# Substitutions in a minibinder against an IS200-like transposase domain

The starting design was a 74-residue minibinder that laid its fifth strand alongside a strand of the target, a bacterial transposase IS200-like domain-containing protein.

Target sequence: MSTYRQIHYHIVFSTKNRVPYLEKPHRELLYKYIWGVLKKNRCYLYRIDGTENHIHILIDLHPSVSLANLIKDIKLASSDFIKRENLFPKFTGW

Starting binder: QDPPNSLVVSVSPDGDKPTVRLRDGNLKIKSIEVLRVERSPDGTEFYVIAIAELEDDDDPDTRVIVQIRLRVPQ

Structure prediction before any mutation:
């Protein structure tokens, strides 16, 4: 039997200055939007969760997909979504 | 051969001290740690669990934790 590798990416980022902007009940809307971004980028989502001041996302990533570009896209798209919908008042960014 | 802008995992011929290298844009490796080396129940394999922490040069509050599981035959 040959060597087997399994790699999981746990992406964690916080609200700017870790301020607790992400209040229920609207977190699930944010998570669903991020899932859409992940699907557009052909990534498999295992779990997305978080608290009032951070998000963590567990995914598979195809080796040819840039993790850095994916993270940038997630952060930009989700920030735009939050601001357009006023989903979390006073949110200033990640 | 590694794709551009990808995470590369290297395992030494001796099967210990796995290494992780990153070639991916603005992400940098902050630390790499072997968390666990477990022996399979039948003793024929080692399970190596390693974790790498990556940071974003443009945003130090962004972290990526890469969990790596290797199954290395004895």
């Amino acid at each position: 039997m040959s060597t087997y590798r399994q790699i999981h990416y746990h992406i964690v980022f916080s609200t700017k200055n870790r301020v607790p902007y992400l209040e229920k009940p609207h977190r699930e809307l944010l998570y669903k939007y991020i899932w859409g971004v992940l699907k557009k980028n052909r990534c498999y989502l295992y779990r997305i969760d978080g608290t009032e001041n951070h998000i963590h996302i567990l995914i598979d990533l195809h080796p040819s997909v840039s993790l850095a570009n994916l993270i940038k896209d997630i952060k930009l798209a989700s920030s735009d979504f939050i601001k357009r919908e006023n989903l979390f008042p006073k949110f200033t960014g990640w | 051969q590694d794709p551009p802008n990808s995470l590369v995992v290297s395992v030494s011929p001796d099967g210990d001290k796995p290494t992780v290298r990153l070639r991916d844009g603005n992400l940098k490796i902050k630390s790499i740690e072997v968390l666990r080396v477990e022996r399979s129940p039948d003793g024929t394999e080692f399970y190596v669990i390693a974790i790498a922490e990556l940071e974003d040069d443009d945003d130090p509050d962004t972290r990526v934790i890469v969990q790596i599981r290797l199954r290395v035959p004895q």

Binder R63, I65, Q67, R69 and R71 made backbone hydrogen bonds with target V12, H10, H8, Q6 and Y4, respectively. Between these rungs, binder V66, I68 and L70 rested on target Y9, I7 and R5. From the binder's loops, D24 and L27 met the target helix at L67 and A68, while D59 and D61 formed salt bridges with target K75 and R18.

All structures and outcomes here were computed, so experiments might show something different.

## 1. V64T and V66Q

On the binder's pairing strand, V64 grazed target Y9, H10, I11, L67 and I71, and V66 lay against target Y9. The design scored far below the start, which remained the baseline. No reliable pose emerged. Polar groups probably suited this largely hydrophobic surface poorly, though neither substitution was isolated.

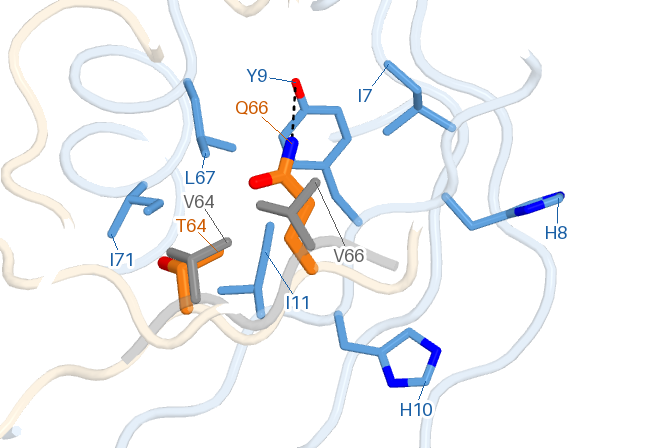
V64T and V66Q near target Y9, I11, L67 and I71, with old side chains gray, new ones orange and target residues blue. Each close-up shows one of several predicted models, with close polar atoms joined by dashes; some don't hold up in repeat predictions, and the text doesn't count them.

## 2. L27F and D56G

In the binder's loops, L27 leaned on target L67 and A68, and D56 brushed target K75. The pair scored above the baseline and replaced it. Neither new residue kept a steady contact, but binder L54 gained packing against target L67 and A68, and binder E45 hydrogen-bonded to target Y4, suggesting an indirect benefit.

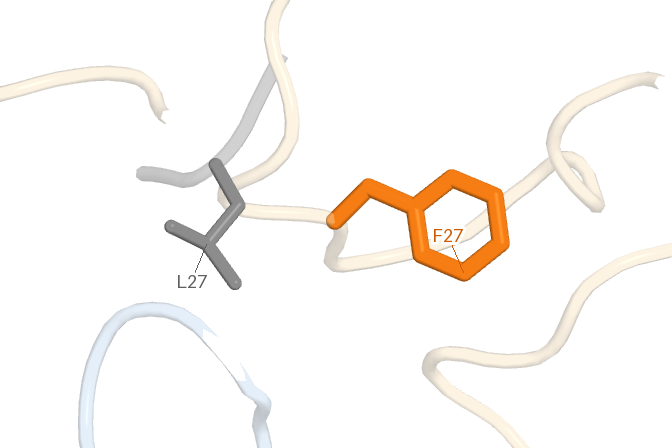
L27F, with the old binder laid onto the new pose and no target residue near enough to draw.

## 3. V66H

Binder V66, the strand residue against target Y9, became histidine. This was computed to be strongly unfavorable and was dropped. The binder could not be placed with confidence, plausibly because a polar ring fitted badly where a compact hydrocarbon had been.

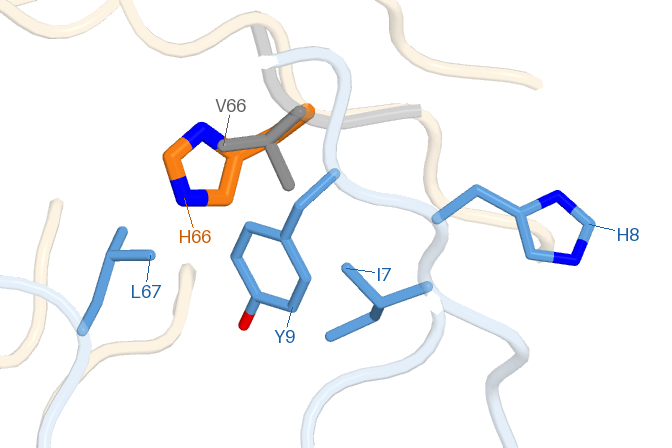
V66H beside target I7, H8, Y9 and L67.

## 4. R71P

At the strand's end, binder R71 paired with and packed against target Y4. Proline scored level with the baseline and was not kept. Lacking an amide hydrogen, it lost the backbone bond and only skimmed target S2 and Y4. A new hydrogen bond from binder R69 to target Q6 may have compensated.

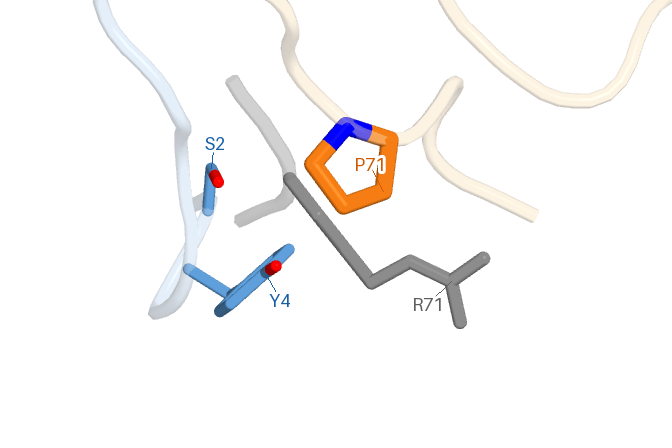
R71P near target S2 and Y4.

## 5. L54M and R71Y

Binder L54, on the fourth strand, contacted target L67, A68 and I71, while binder R71 paired with target Y4. The substitutions were computed to be neutral, leaving the baseline in place. Both new residues preserved those contacts, which suggested some latitude in side-chain shape.

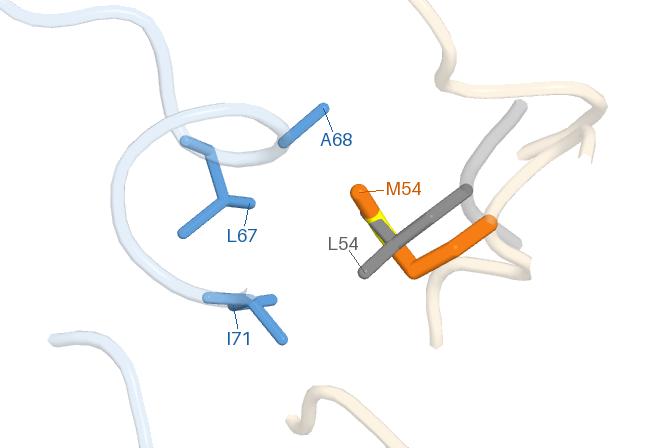
L54M with target L67, A68 and I71.

## 6. F27Q and I29M

Binder F27 had no persistent partner, and its loop neighbor I29 touched target L67. This design scored above the baseline and was carried forward. Q27 also lacked a steady contact in this model, and M29 still met target L67, so the contacts did not explain the gain.

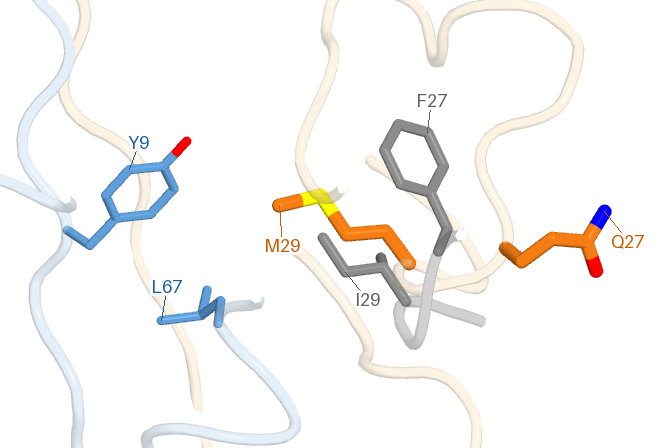
I29M and F27Q, shown with target Y9 and L67.

## 7. P3I and R69M

Near the binder's N-terminus, P3 lightly touched target P63; on the strand, binder R69 paired with target Q6. The design scored about the same as the baseline and was set aside. I3 reached target R5, and M69 kept its backbone bond while adding packing against target Y4, with no net predicted benefit.

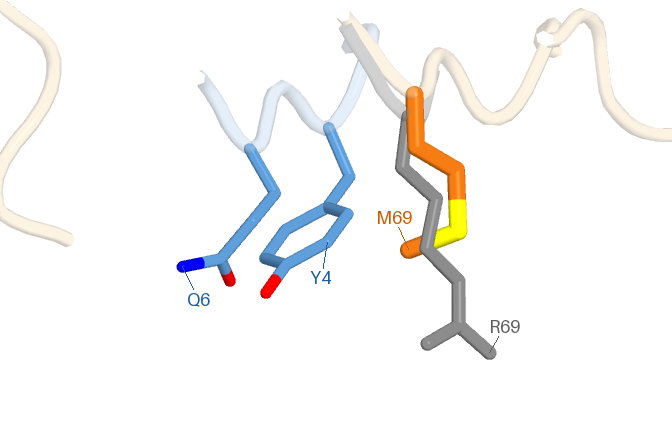
R69M beside target Y4 and Q6.

## 8. P41A

Binder P41 sat in a loop with no lasting target contact. Alanine was computed to be neutral, and the baseline stood. It found no partner either, as one might expect outside the interface.

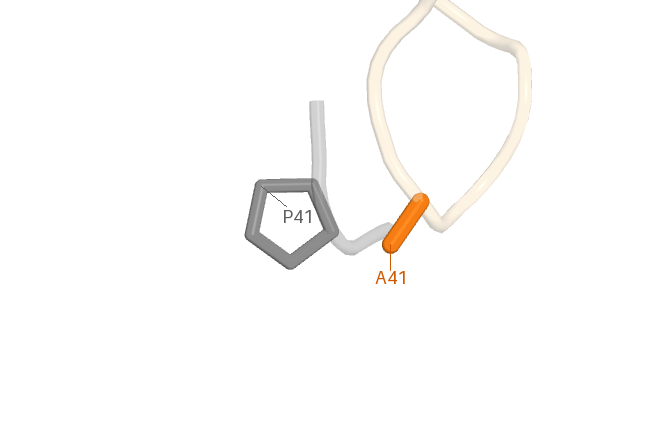
P41A, with no target residue within drawing distance.

## 9. I65V and Q67N

Binder I65 and Q67 paired with target H10 and H8. Shortening both gave a design that scored even with the baseline and was not adopted. Both backbone bonds survived, so these positions probably contributed largely through the main chain.

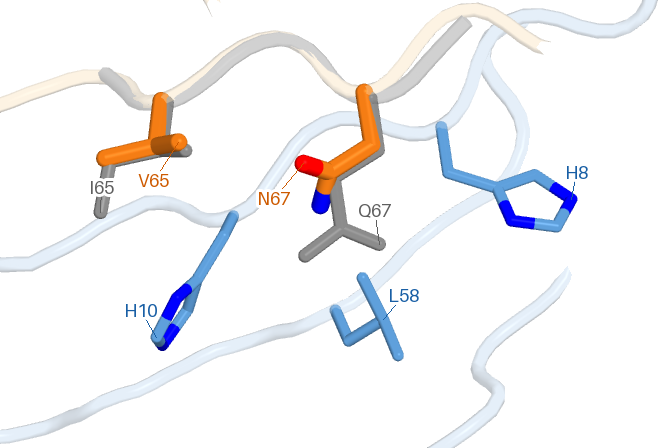
Q67N and I65V near target H8, H10 and L58.

## 10. V66L and R71P

Binder V66 covered target Y9, and binder R71 paired with target Y4. Together the substitutions were computed to make little difference, and neither was retained. L66 contacted target I7 and Y9, while P71 settled against target R5. Leucine apparently preserved the aliphatic packing that valine had supplied.

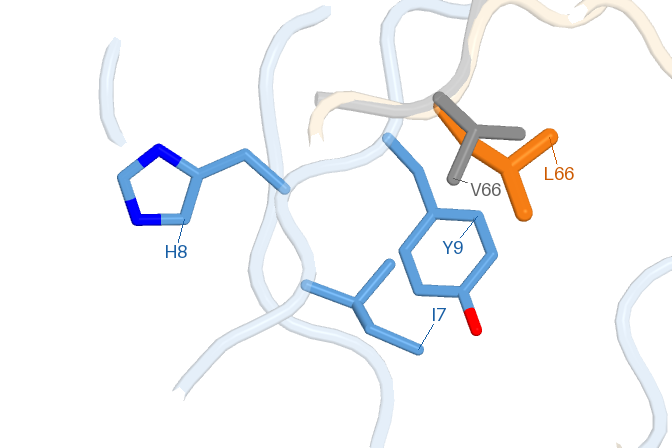
V66L with target I7, H8 and Y9.

## 11. K28G

Binder loop residue K28 made glancing contact with target S66, A68 and N69. Glycine was computed to be favorable and entered the baseline. It hardly touched the target itself, but binder P3, L7 and Q27 gained packing against target P63, I7 and L61, respectively. Glycine's backbone freedom may have let the surrounding residues seat better.

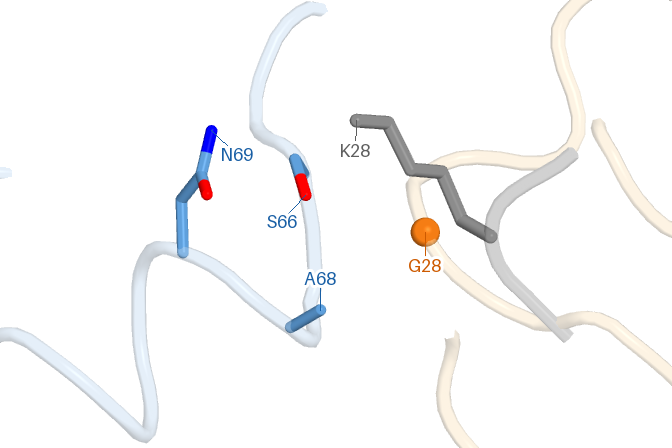
K28G near target S66, A68 and N69.

## 12. S6A and Q67I

Binder S6, in a loop, had no regular contact, while binder Q67 paired with target H8. The design scored below the baseline and was discarded. A6 grazed target R5 and P63, and I67 kept the pairing. Binder Q27, however, traded its bonds to the backbone of target H62 and P63 for bonds to S66 and A68, perhaps a poorer arrangement.

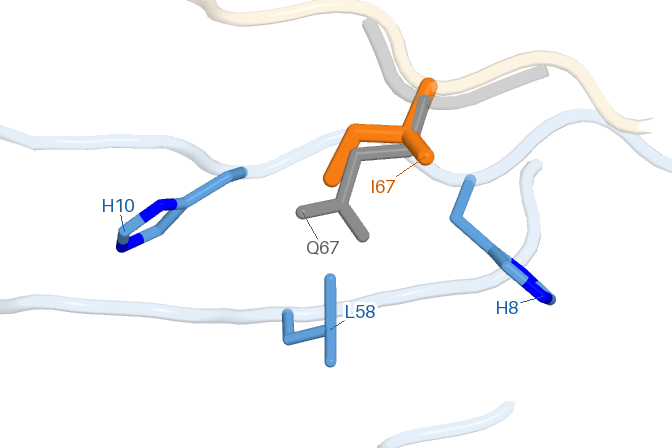
Q67I beside target H8, H10 and L58.

## 13. M29Q and V64T

Binder M29 now lay against target Y9 and L67, and binder V64 shared the latter. The pair scored far below the baseline, which was unchanged. The pose shifted: Q29 lost steady contact, and T64 met target F13 and I71 and hydrogen-bonded to K75. Making both residues polar likely undid the hydrophobic cluster around target L67.

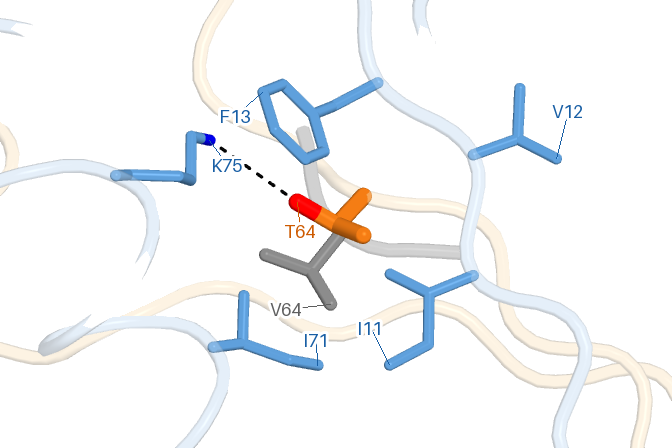
V64T with target I11, F13, I71 and K75, the old binder overlaid on the new pose.

## 14. E55Q and V64M

Binder loop residue E55 just reached target A68, and binder V64 rested on target L67. These substitutions were computed to be unfavorable and were left behind. Q55 still grazed target A68, while M64 spread across target Y9, I11, L67 and I71. The packing gained in design 11 disappeared, so the longer side chain may have disturbed the fit elsewhere.

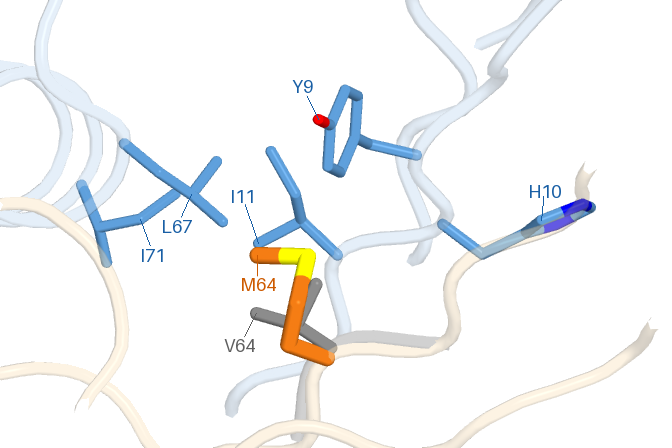
V64M among target Y9, I11, L67 and I71.

## 15. S6G and D57I

In the binder's loops, S6 had no stable partner and D57 formed a salt bridge with target K75. The design scored far above the baseline and took its place. G6 made no steady contact, but I57 packed against target A68, I71 and K72. Covering this helix face with hydrocarbon plausibly outweighed the lost salt bridge, although a contribution from S6G could not be excluded.

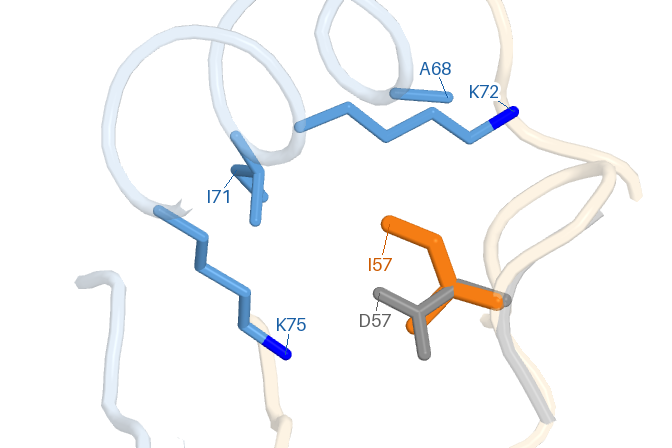
D57I with target A68, I71, K72 and K75.

## 16. Q27S and R69V

By now binder Q27 packed against target L61 and P63, hydrogen-bonded to the backbone of H62, P63 and V65, and made a main-chain bond with L67. Binder R69 paired with target Q6. The design scored below the baseline and was not kept. V69 paired with target R5 and Q6, but S27 retained only the main-chain bond. Serine was probably too short to replace glutamine's network, though it was not tested alone.

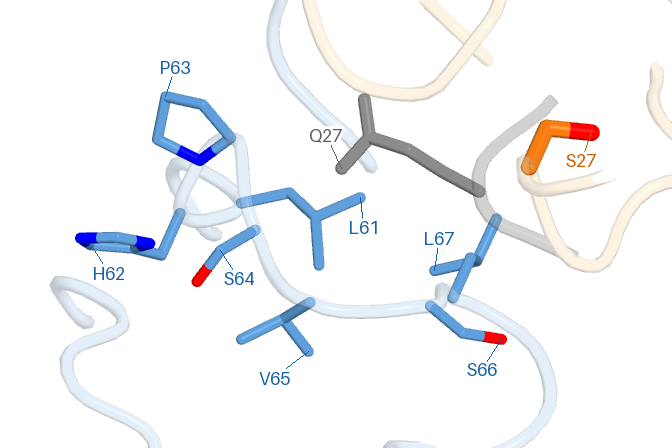
Q27S beside target residues L61 through L67.

## 17. V66W

Binder V66, still against target Y9, became tryptophan. The substitution was computed to be strongly unfavorable, and the baseline held. W66 touched target I7, Y9 and L67, but binder L7 lost target I7, and binder P3 lost target P63 and S64. The bulky ring probably crowded out existing packing.

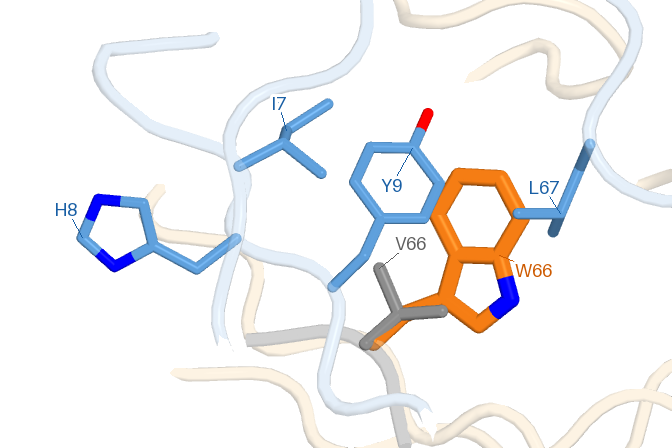
V66W near target I7, H8, Y9 and L67.

## The best design and what the predictions favored

Design 15 was the best overall, scoring far above the start with a confidently predicted interface. It carried S6G, L27Q, K28G, I29M, D56G and D57I, all in loops.

Final binder: QDPPNGLVVSVSPDGDKPTVRLRDGNQGMKSIEVLRVERSPDGTEFYVIAIAELEGIDDPDTRVIVQIRLRVPQ

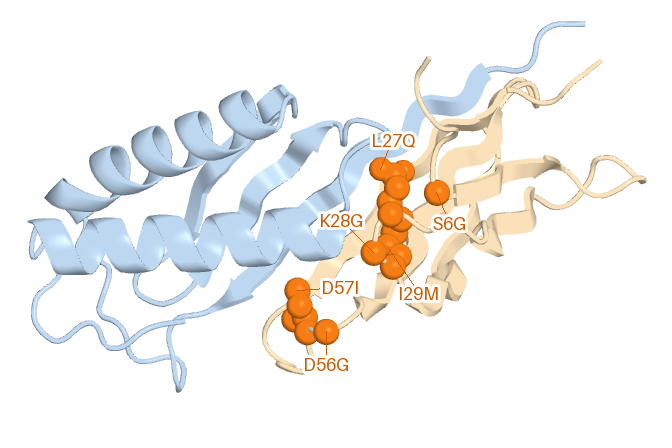
The final complex, with the target pale blue, the binder pale orange and side chains differing from the start as orange spheres.

The predictions favored a binder strand paired along target Y4 to V12. Binder positions 63, 65, 67, 69 and 71 supplied the backbone bonds, and several tolerated other side chains. Between them, the preferred residues were aliphatic: valine at 64, valine or leucine at 66, and I68 and L70 against target I7 and R5.

Around that strand, the models favored hydrophobic binder residues at 29, 54 and 57 to cover target Y9 and the helix from L67 to K72. They also favored glutamine at binder 27, reaching the backbone of the target's H62 to V65 loop, with glycine beside it at 28. Binder D59 and D61 kept their salt bridges to target K75 and R18 but were never varied.

The clearest things to avoid were polar or oversized side chains at binder 64 and 66. Every design carrying one scored below its baseline, even when the new residue touched more of the target.